The target is an ABM domain-containing protein from Pseudomonadota.

Target sequence: MPNDLVIIALVQAKPGHERALVQAQAKLVQVVREQPGCISYELHEAIDQPGRVVFFERWLDRTSWERHMRGGHMDAFRANAGPLIGAFELLQLRQVA

Starting antibody Fv, numbered sequentially along each chain: VH: QVQLQESGPGLVKPSETLSLTCTVSGFSIRYYRVHWVRQAPGKGLEWLGVIITSRRTDYNTPFTSRLTISVDTSKNQFSLKLSSVTAADTAVYYCARSSSEGLGHWGQGTLVTVSS VL: EIVLTQSPDFQSVTPKEKVTITCRASQSVSNSLHWYQQKPDQSPKLLIKHTNELVSGIPSRFSGSGSGTDFTLTINSLEAEDAATYYCQQKDGDIYTFGQGTKLEIK

Structure prediction before any mutation:
């Protein structure tokens, strides 16, 4: 538990692409939850800001997360949904408390 | 290659705890989702629960009060404990591994009979 | 909770016939609907993944189709070795559900 990798990814869709991006992101969740080393993978939508989402992820280790990020499913996602993304920030975290 | 093998007592008395172990090889259980599935004689498949990457479990709703799935990553094993058993718990018990493509690898199954 | 209802429960069939087994979900399901074959005294075997993708080594007489709530397993030109019980399966989050099974017997 203390050594788990926590990921928070903050994403904002380009104007007019909010629904399409969230739909693609929701489909991605189903695939990523089954990746080796994925403990949990959650997609959260901002209550008052369409197209603003947060991914909250827990992984056994960085190696598992990095392998996932290089996986074909991520290549496909970036190809199809990358153009819809307006802003992106990713934090790699350890749980302190 | 990928193998799973169930082991444990074939006979359990009513009201006692059914305890089974699944030993896996060809993969590290630490990184995968592994499941217990059972089948009463002449009946269909019943999913019992999963342990996910040795971190968390989910159980089929009817079993949440009686079922515990646990893992020993150093032995590459996971186990099932089902408390307060009755004749209705008589079944063949399977362990299995899943991926995004379904339950692709199964053990041979072990029959557990609940009888006085 | 999603319930999978298969039809028929049991069917006695003649070799070389086309056989259709249905699986109906109580709610729309994703592309995670899979089919399994279980022969007597054997473990289940994954047959079709993701609705219509044949698992390597499975004969081409098996096929799957469907979407939403209605799914079908088809066996074209049934063979005697296909006598088995067939199950559909889906997952919702981390919870797995099987259909009740369809048993095929060969005359």
């Amino acid at each position: 538990m203390p050594n788990d990798l926590v990921i928070i990814a903050l994403v904002q869709a380009k104007p007019g692409h909010e629904r399409a991006l969230v739909q693609a992101q929701a489909k991605l969740v189903q695939v990523v939850r089954e990746q080796p080393g994925c403990i949990s993978y959650e997609l959260h939508e901002a209550i008052d800001q369409p197209g603003r989402v947060v991914f909250f992820e827990r992984w056994l280790d960085r190696t598992s997360w990095e392998r996932h990020m290089r996986g074909g499913h991520m290549d496909a996602f970036r190809a199809n949904a990358g153009p819809l993304i307006g802003a992106f920030e990713l934090l790699q975290l350890r749980q302190v408390a | 290659q990928v193998q799973l093998q169930e082991s444990g007592p074939g006979l359990v008395k009513p009201s006692e705890t059914l305890s089974l172990t699944c030993t896996v090889s060809g993969f590290s259980i630490r990184y995968y989702r592994v499941h217990w599935v059972r089948q009463a004689p002449g009946k269909g498949l019943e999913w019992l629960g999963v342990i996910i990457t040795s971190r968390r479990t989910d159980y089929n709703t009817p079993f949440t009060s009686r079922l515990t799935i646990s893992v020993d990553t150093s032995k590459n094993q996971f186990s099932l404990k089902l408390s307060s058993v009755t004749a209705a718990d008589t079944a063949v018990y399977y362990c299995a591994r899943s991926s995004s493509e379904g339950l692709g690898h199964w053990g041979q199954g072990t029959l557990v009979t609940v009888s006085s | 909770e999603i319930v999978l209802t298969q039809s028929p429960d049991f069917q006695s069939v003649t070799p070389k016939e086309k056989v259709t087994i249905t699986c109906r979900a109580s709610q729309s399901v994703s592309n995670s609907l899979h089919w399994y074959q279980q022969k007597p005294d054997q473990s289940p075997k994954l047959l079709i993944k993701h609705t219509n993708e044949l698992v390597s080594g499975i004969p081409s007489r098996f096929s799957g189709s469907g979407s939403g709530t209605d799914f079908t397993l088809t066996i074209n030109s049934l063979e005697a070795e296909d006598a088995a019980t067939y199950y559909c399966q889906q997952k919702d989050g981390d919870i797995y559900t099987f259909g009740q099974g369809t048993k095929l017997e060969i005359k």

All structures and outcomes here come from comparing computed models of the complex, not from measurements.

## Candidate 1: VH 55

Does VH Arg55Tyr strengthen the binder's hold on the target?

Prediction: No, binding is expected to be far weaker. VH Arg55, in CDR-H2, forms a salt bridge with target Asp4 and lies against Ile39 and Leu60. With tyrosine, the complex cannot be modelled reliably. A neutral ring cannot replace the charge pair, which may explain the loss.

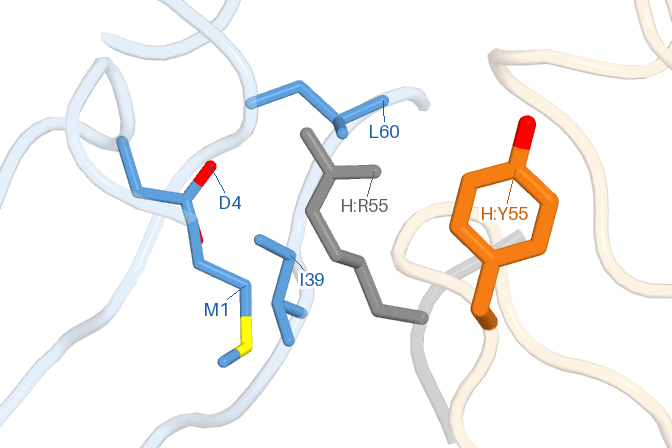
VH Arg55Tyr is overlaid on the earlier pose near target Asp4, Ile39 and Leu60, with the old side chain gray, the new one orange and target residues blue. Here and below, any dashes link polar atoms that lie close in one sampled model; the description keeps to bonds found in a majority of the models.

## Candidate 2: VH 53

How does VH Thr53Ser affect the bound state?

Prediction: The modelled bound state is stabilised. Threonine rests against target Gly37 and Leu60. Serine keeps the Gly37 contact and hydrogen-bonds to the backbone of target Cys38, while VH Arg56 gains packing against target Ile39. Losing a methyl group may let the hydroxyl approach the backbone. This becomes the working design.

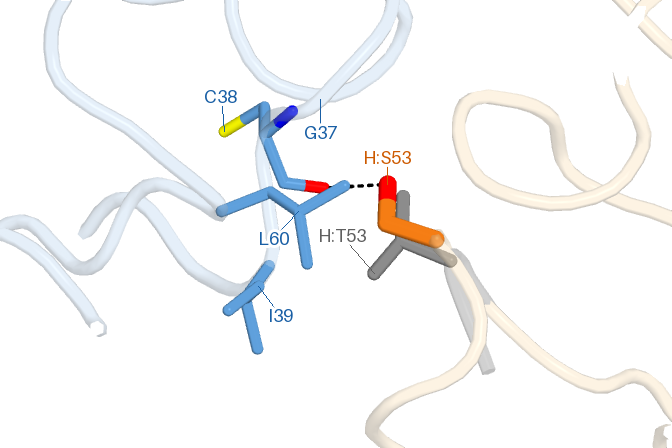
VH Thr53Ser is shown with target Gly37, Cys38, Ile39 and Leu60.

## Candidate 3: VH 54 and 99, VL 52

Where does a candidate with VH Ser54Gly, VH Ser99Thr and VL Asn52Ser rank against the working design?

Prediction: Below it in computed binding. VH position 54 loses a faint contact with target Leu60, VH 99 still only grazes target Glu34, and VL 52 has no stable contact either way. However, VH Ser53 loses its hold on target Gly37 and Cys38. The neighbouring glycine may loosen the loop, though no mutation is tested alone.

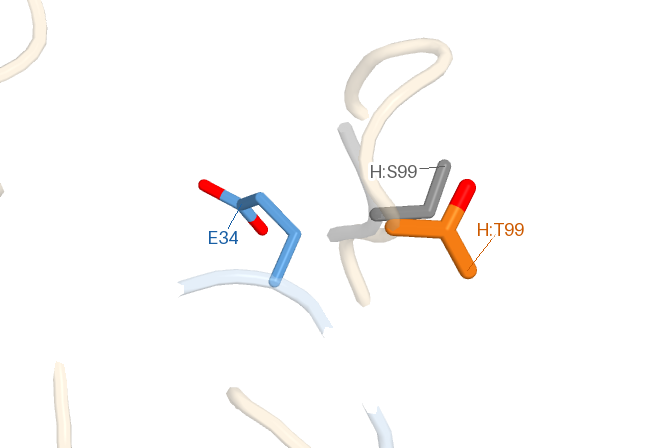
VH Ser99Thr is shown beside target Glu34.

## Candidate 4: VH 53 and 100, VL 95

Are VH Ser53Val, VH Ser100Ala and VL Ile95Arg together harmful or helpful to the complex?

Prediction: Harmful. Valine touches target Gly37, Cys38 and Ile39 but lacks the hydroxyl for serine's hydrogen bond. Alanine gives up the contact with target Glu34, and VL 95 engages the target in neither form. The wider packing of valine apparently does not offset the losses.

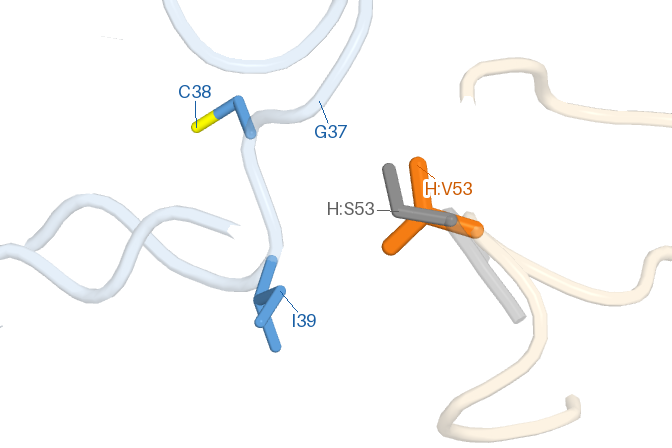
VH Ser53Val is shown with target Gly37, Cys38 and Ile39.

## Candidate 5: VH 33, 53 and 56

With VH Arg33Tyr, Ser53Ile and Arg56Gln, would the binder hold on more firmly?

Prediction: No, its expected grip is far weaker. The three original residues hydrogen-bond to the target backbone at Arg33, Cys38 and Ile39, respectively, and VH Arg33 also pairs with target Glu34. No dependable binding arrangement emerges for the candidate. Removing two positive charges and a small hydroxyl plausibly dismantles this polar network.

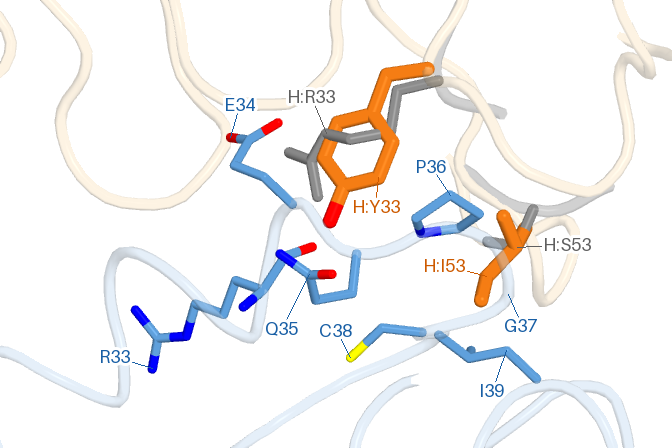
VH Arg33Tyr and Ser53Ile are overlaid on the earlier pose beside target Arg33 through Ile39.

## Candidate 6: VH 31, 54 and 100

Do VH Tyr31Pro, Ser54Asn and Ser100Ile tighten binding?

Prediction: No, computed binding falls sharply. VH Tyr31 lies against target Leu60, hydrogen-bonds to Asp61 and makes a backbone-to-backbone hydrogen bond with Gly37. VH Ser54 brushes target Leu60, and VH Ser100 meets target Glu34. The candidate's placement is too uncertain to show new contacts. Proline, lacking both the aromatic ring and a backbone NH, is a reasonable suspect, but the other mutations may contribute.

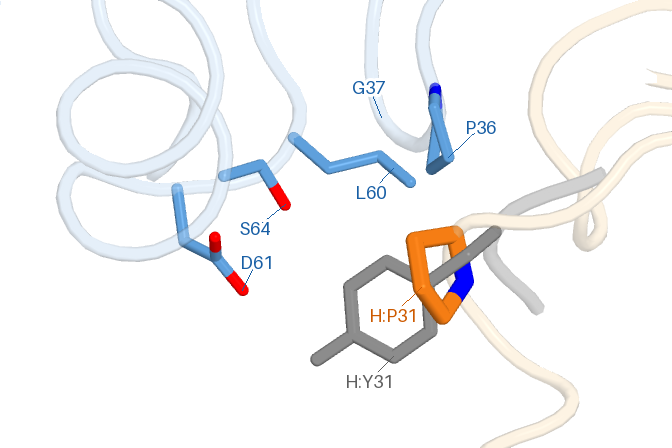
VH Tyr31Pro is shown with target Pro36, Gly37, Leu60, Asp61 and Ser64.

## Candidate 7: VH 100, VL 93 and 96

What do VH Ser100Pro, VL Gly93Tyr and VL Tyr96Arg do to the bound state?

Prediction: They stabilise the modelled complex. In CDR-L3, VL Gly93 hardly reaches target Arg33, whereas tyrosine lies against Arg33 and Glu42 and hydrogen-bonds to the Tyr41 backbone. VL Arg96 turns a glancing contact with target Glu34 into a salt bridge, and VH Pro100 preserves packing against that glutamate.

Meanwhile, VH Arg33 leaves target Glu34 and adds hydrogen bonds to the backbone of Cys38 and Ile39, and VH Ser53 loses its packing against target Gly37. The new CDR-L3 contacts probably help, although the individual contributions are not separated. All three mutations enter the working design.

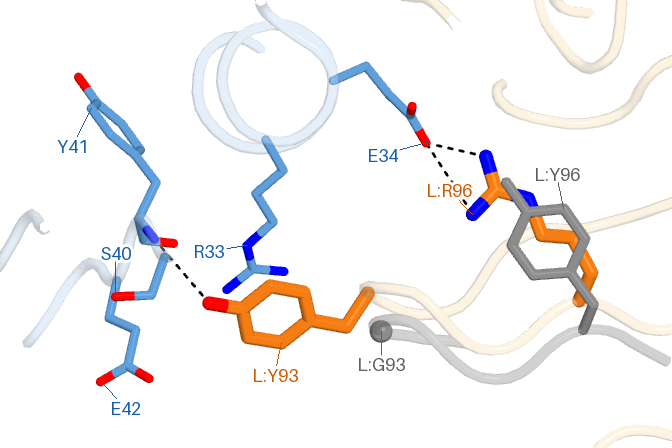
VL Gly93Tyr and Tyr96Arg are shown with target Arg33, Glu34, Ser40, Tyr41 and Glu42.

## Candidate 8: VH 57, VL 31 and 33

How does the combination of VH Thr57Val, VL Asn31Ser and VL Leu33Met compare with the working design?

Prediction: It ranks lower in computed binding. None of these positions contacts the target consistently, before or after. Elsewhere, VH Arg33 loses its hydrogen bond to the target Ile39 backbone, and packing shifts away from VH Ser53 and Arg55 towards VH Arg30, Arg33 and Ile52. These mixed, indirect changes do not clearly explain the decline.

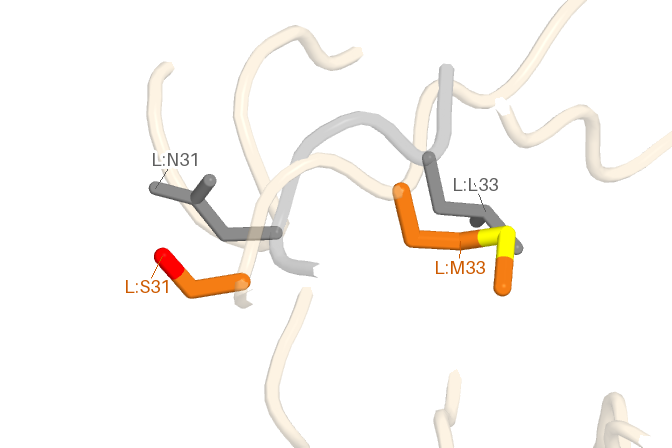
VL Asn31Ser and Leu33Met are shown, with no target residue close enough to draw.

## Candidate 9: VL 96

Does VL Arg96Trp help or harm the complex?

Prediction: It does considerable harm. The salt bridge to target Glu34 disappears, and tryptophan only skims that residue, much as the original tyrosine does. VL Tyr93 also loses its hydrogen bond to target Tyr41, and VH Ser53 its packing against target Leu60. This single mutation suggests that the position needs positive charge more than aromatic bulk.

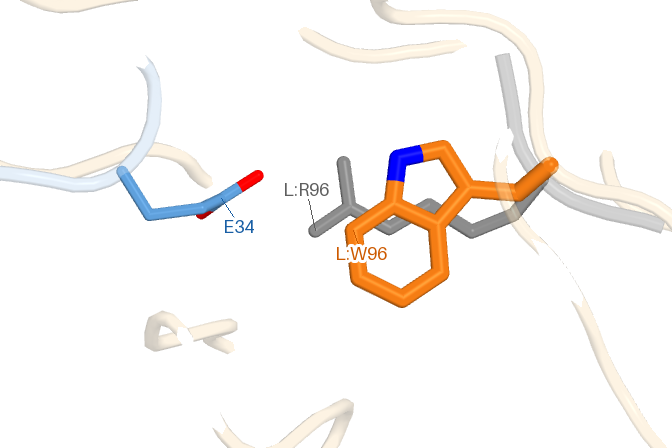
VL Arg96Trp is shown beside target Glu34.

## Candidate 10: VH 33

Would VH Arg33Gln give the binder a firmer grip?

Prediction: No, the modelled grip is much looser. Arginine hydrogen-bonds to the target backbone at Arg33, Cys38 and Ile39. Glutamine keeps only the first of these and rests against target Glu34. VH Ser98 loses a hydrogen bond to that glutamate, and VH Arg56 sits near the like-charged target Arg33. VH Ser53 regains its contacts with target Gly37 and Cys38, without rescuing the result. Arginine's reach and multiple donors seem suited to spanning this backbone.

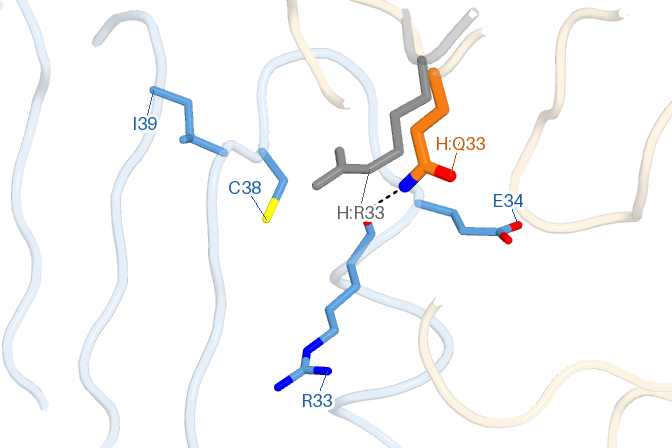
VH Arg33Gln is shown with target Arg33, Glu34, Cys38 and Ile39.

## Candidate 11: VH 52 and 100, VL 91

Is binding strengthened by VH Ile52Glu, VH Pro100Asn and VL Lys91Leu?

Prediction: No, it is expected to weaken greatly. VL Lys91 forms a salt bridge with target Glu34 and a hydrogen bond to the Gln30 backbone. VH Pro100 also touches target Glu34, while VH Ile52 grazes target Cys38 and Leu60. The candidate has no trustworthy fit. Removing a positive charge and adding a negative one probably suits this acidic site poorly.

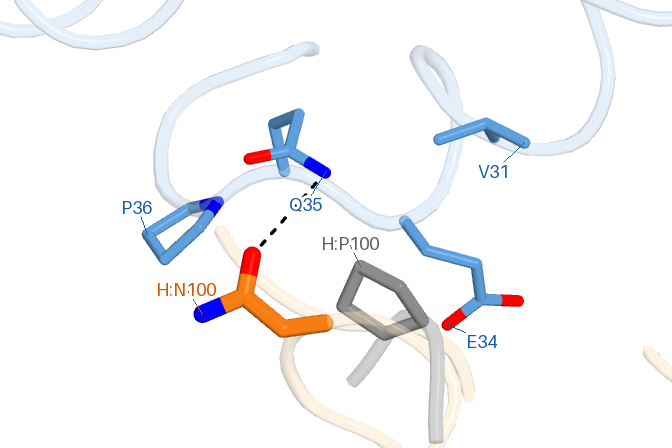
VH Pro100Asn is shown with target Val31, Glu34, Gln35 and Pro36.

## Candidate 12: VH 30, 53 and 55

How would you describe the effect of VH Arg30Phe, Ser53Val and Arg55Val on the bound state?

Prediction: The computed bound state is strongly destabilised. VH Arg30 and Arg55 pair with target Asp61 and Asp4, respectively, and VH Ser53 sits against target Leu60. The new contacts cannot be modelled with confidence, but hydrophobic side chains can preserve neither salt bridge, a likely reason for the drop.

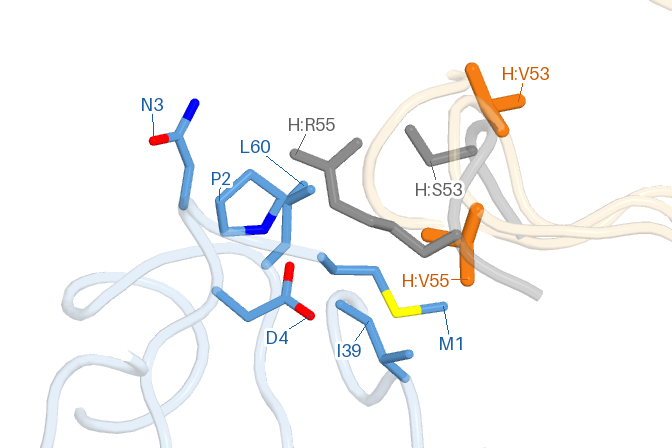
VH Arg55Val and Ser53Val are shown with target Met1 through Asp4, Ile39 and Leu60.

## Candidate 13: VH 33 and 56, VL 91

Where do VH Arg33Trp, VH Arg56Val and VL Lys91Ser place the binder relative to the working design?

Prediction: Far below it in modelled binding. The mutations remove the arginine that spans the target backbone, the arginine lying against target Ile39, and the lysine paired with target Glu34. No convincing pose results. As in candidate 5, the loss of long, positively charged hydrogen-bond donors may be responsible.

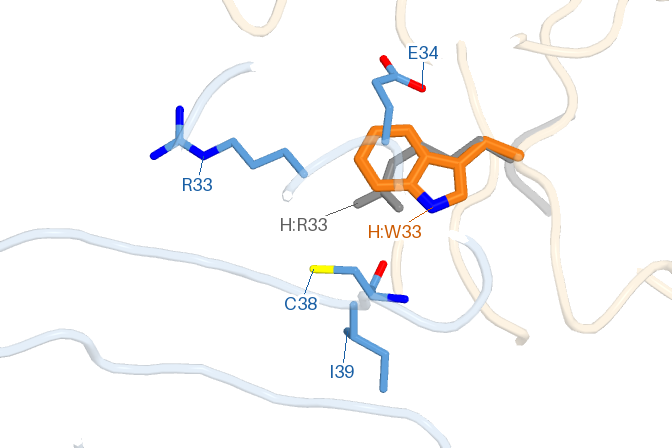
VH Arg33Trp is overlaid on the earlier pose near target Arg33, Glu34, Cys38 and Ile39.

## Candidate 14: VL 30, 31 and 33

Are VL Ser30Ala, Asn31Ser and Leu33Met helpful or harmful to the complex?

Prediction: Helpful. VL position 30 loses a marginal contact with target Gln30, and the other two CDR-L1 positions still make no lasting contact, so the interface does not explain the gain. VL Asn31Ser and Leu33Met also occur in the lower-ranked candidate 8, so they cannot be called beneficial by themselves. All three mutations join the working design.

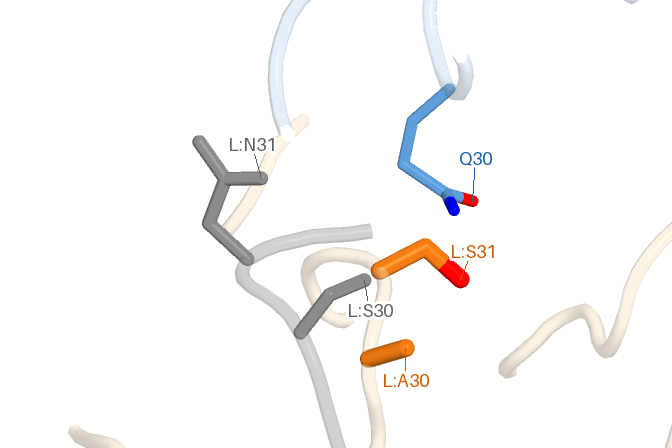
VL Ser30Ala and Asn31Ser are shown near target Gln30.

## Candidate 15: VL 93

Would the binder hold the target more tightly with VL Tyr93Arg?

Prediction: No, it is expected to hold far less tightly. Tyrosine lies against target Arg33 and Glu42 and hydrogen-bonds to Glu42 and the Tyr41 backbone. Arginine merely brushes target Gln30 and Arg33. Like the original glycine, it lacks the ring and hydroxyl that seem to fit here, and target Arg33 may also repel it.

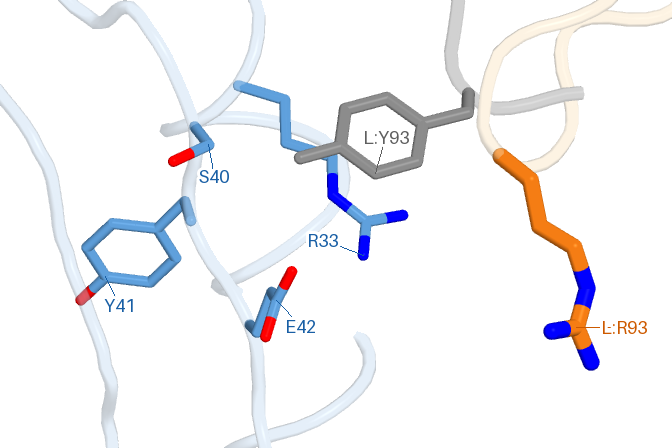
VL Tyr93Arg is shown with target Arg33, Ser40, Tyr41 and Glu42.

## The resulting design

Candidate 14 is the best overall, with predicted binding far better than that of the starting antibody. It carries VH Thr53Ser and Ser100Pro, together with VL Ser30Ala, Asn31Ser, Leu33Met, Gly93Tyr and Tyr96Arg.

Final sequence: VH: QVQLQESGPGLVKPSETLSLTCTVSGFSIRYYRVHWVRQAPGKGLEWLGVIISSRRTDYNTPFTSRLTISVDTSKNQFSLKLSSVTAADTAVYYCARSSPEGLGHWGQGTLVTVSS VL: EIVLTQSPDFQSVTPKEKVTITCRASQSVASSMHWYQQKPDQSPKLLIKHTNELVSGIPSRFSGSGSGTDFTLTINSLEAEDAATYYCQQKDYDIRTFGQGTKLEIK

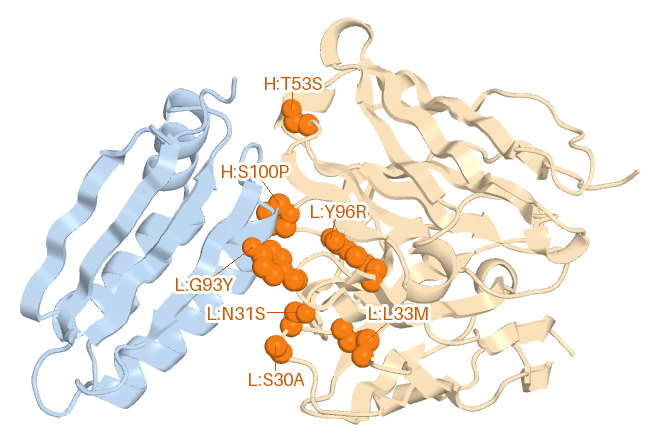
The final complex is shown with the target pale blue, the binder pale orange and side chains that differ from the start as orange spheres.

## What this target wants

The predictions favor positive side chains facing the target's acidic residues: VH Arg55 at Asp4, VL Arg96 at Glu34 and VH Arg30 at Asp61. They also favor arginine at VH 33, donating hydrogen bonds to the target backbone, and tyrosine at VL 93, combining packing and hydrogen bonding around target Arg33, Tyr41 and Glu42. Single mutations support each of these choices except VH Arg30.

At VH 53, a small serine is preferred over threonine. VH Tyr31 covers target Pro36, Leu60 and Asp61, while VL Lys91, VH Ser98 and VH Pro100 surround target Glu34. These look worth keeping, although none is tested alone.

The predictions disfavor trading the interface's positive charges for neutral or aromatic residues, and placing arginine at VL 93. Branched hydrophobic residues at VH 53 and proline at VH 31 also deserve caution, since they appear only in combinations that fare worse.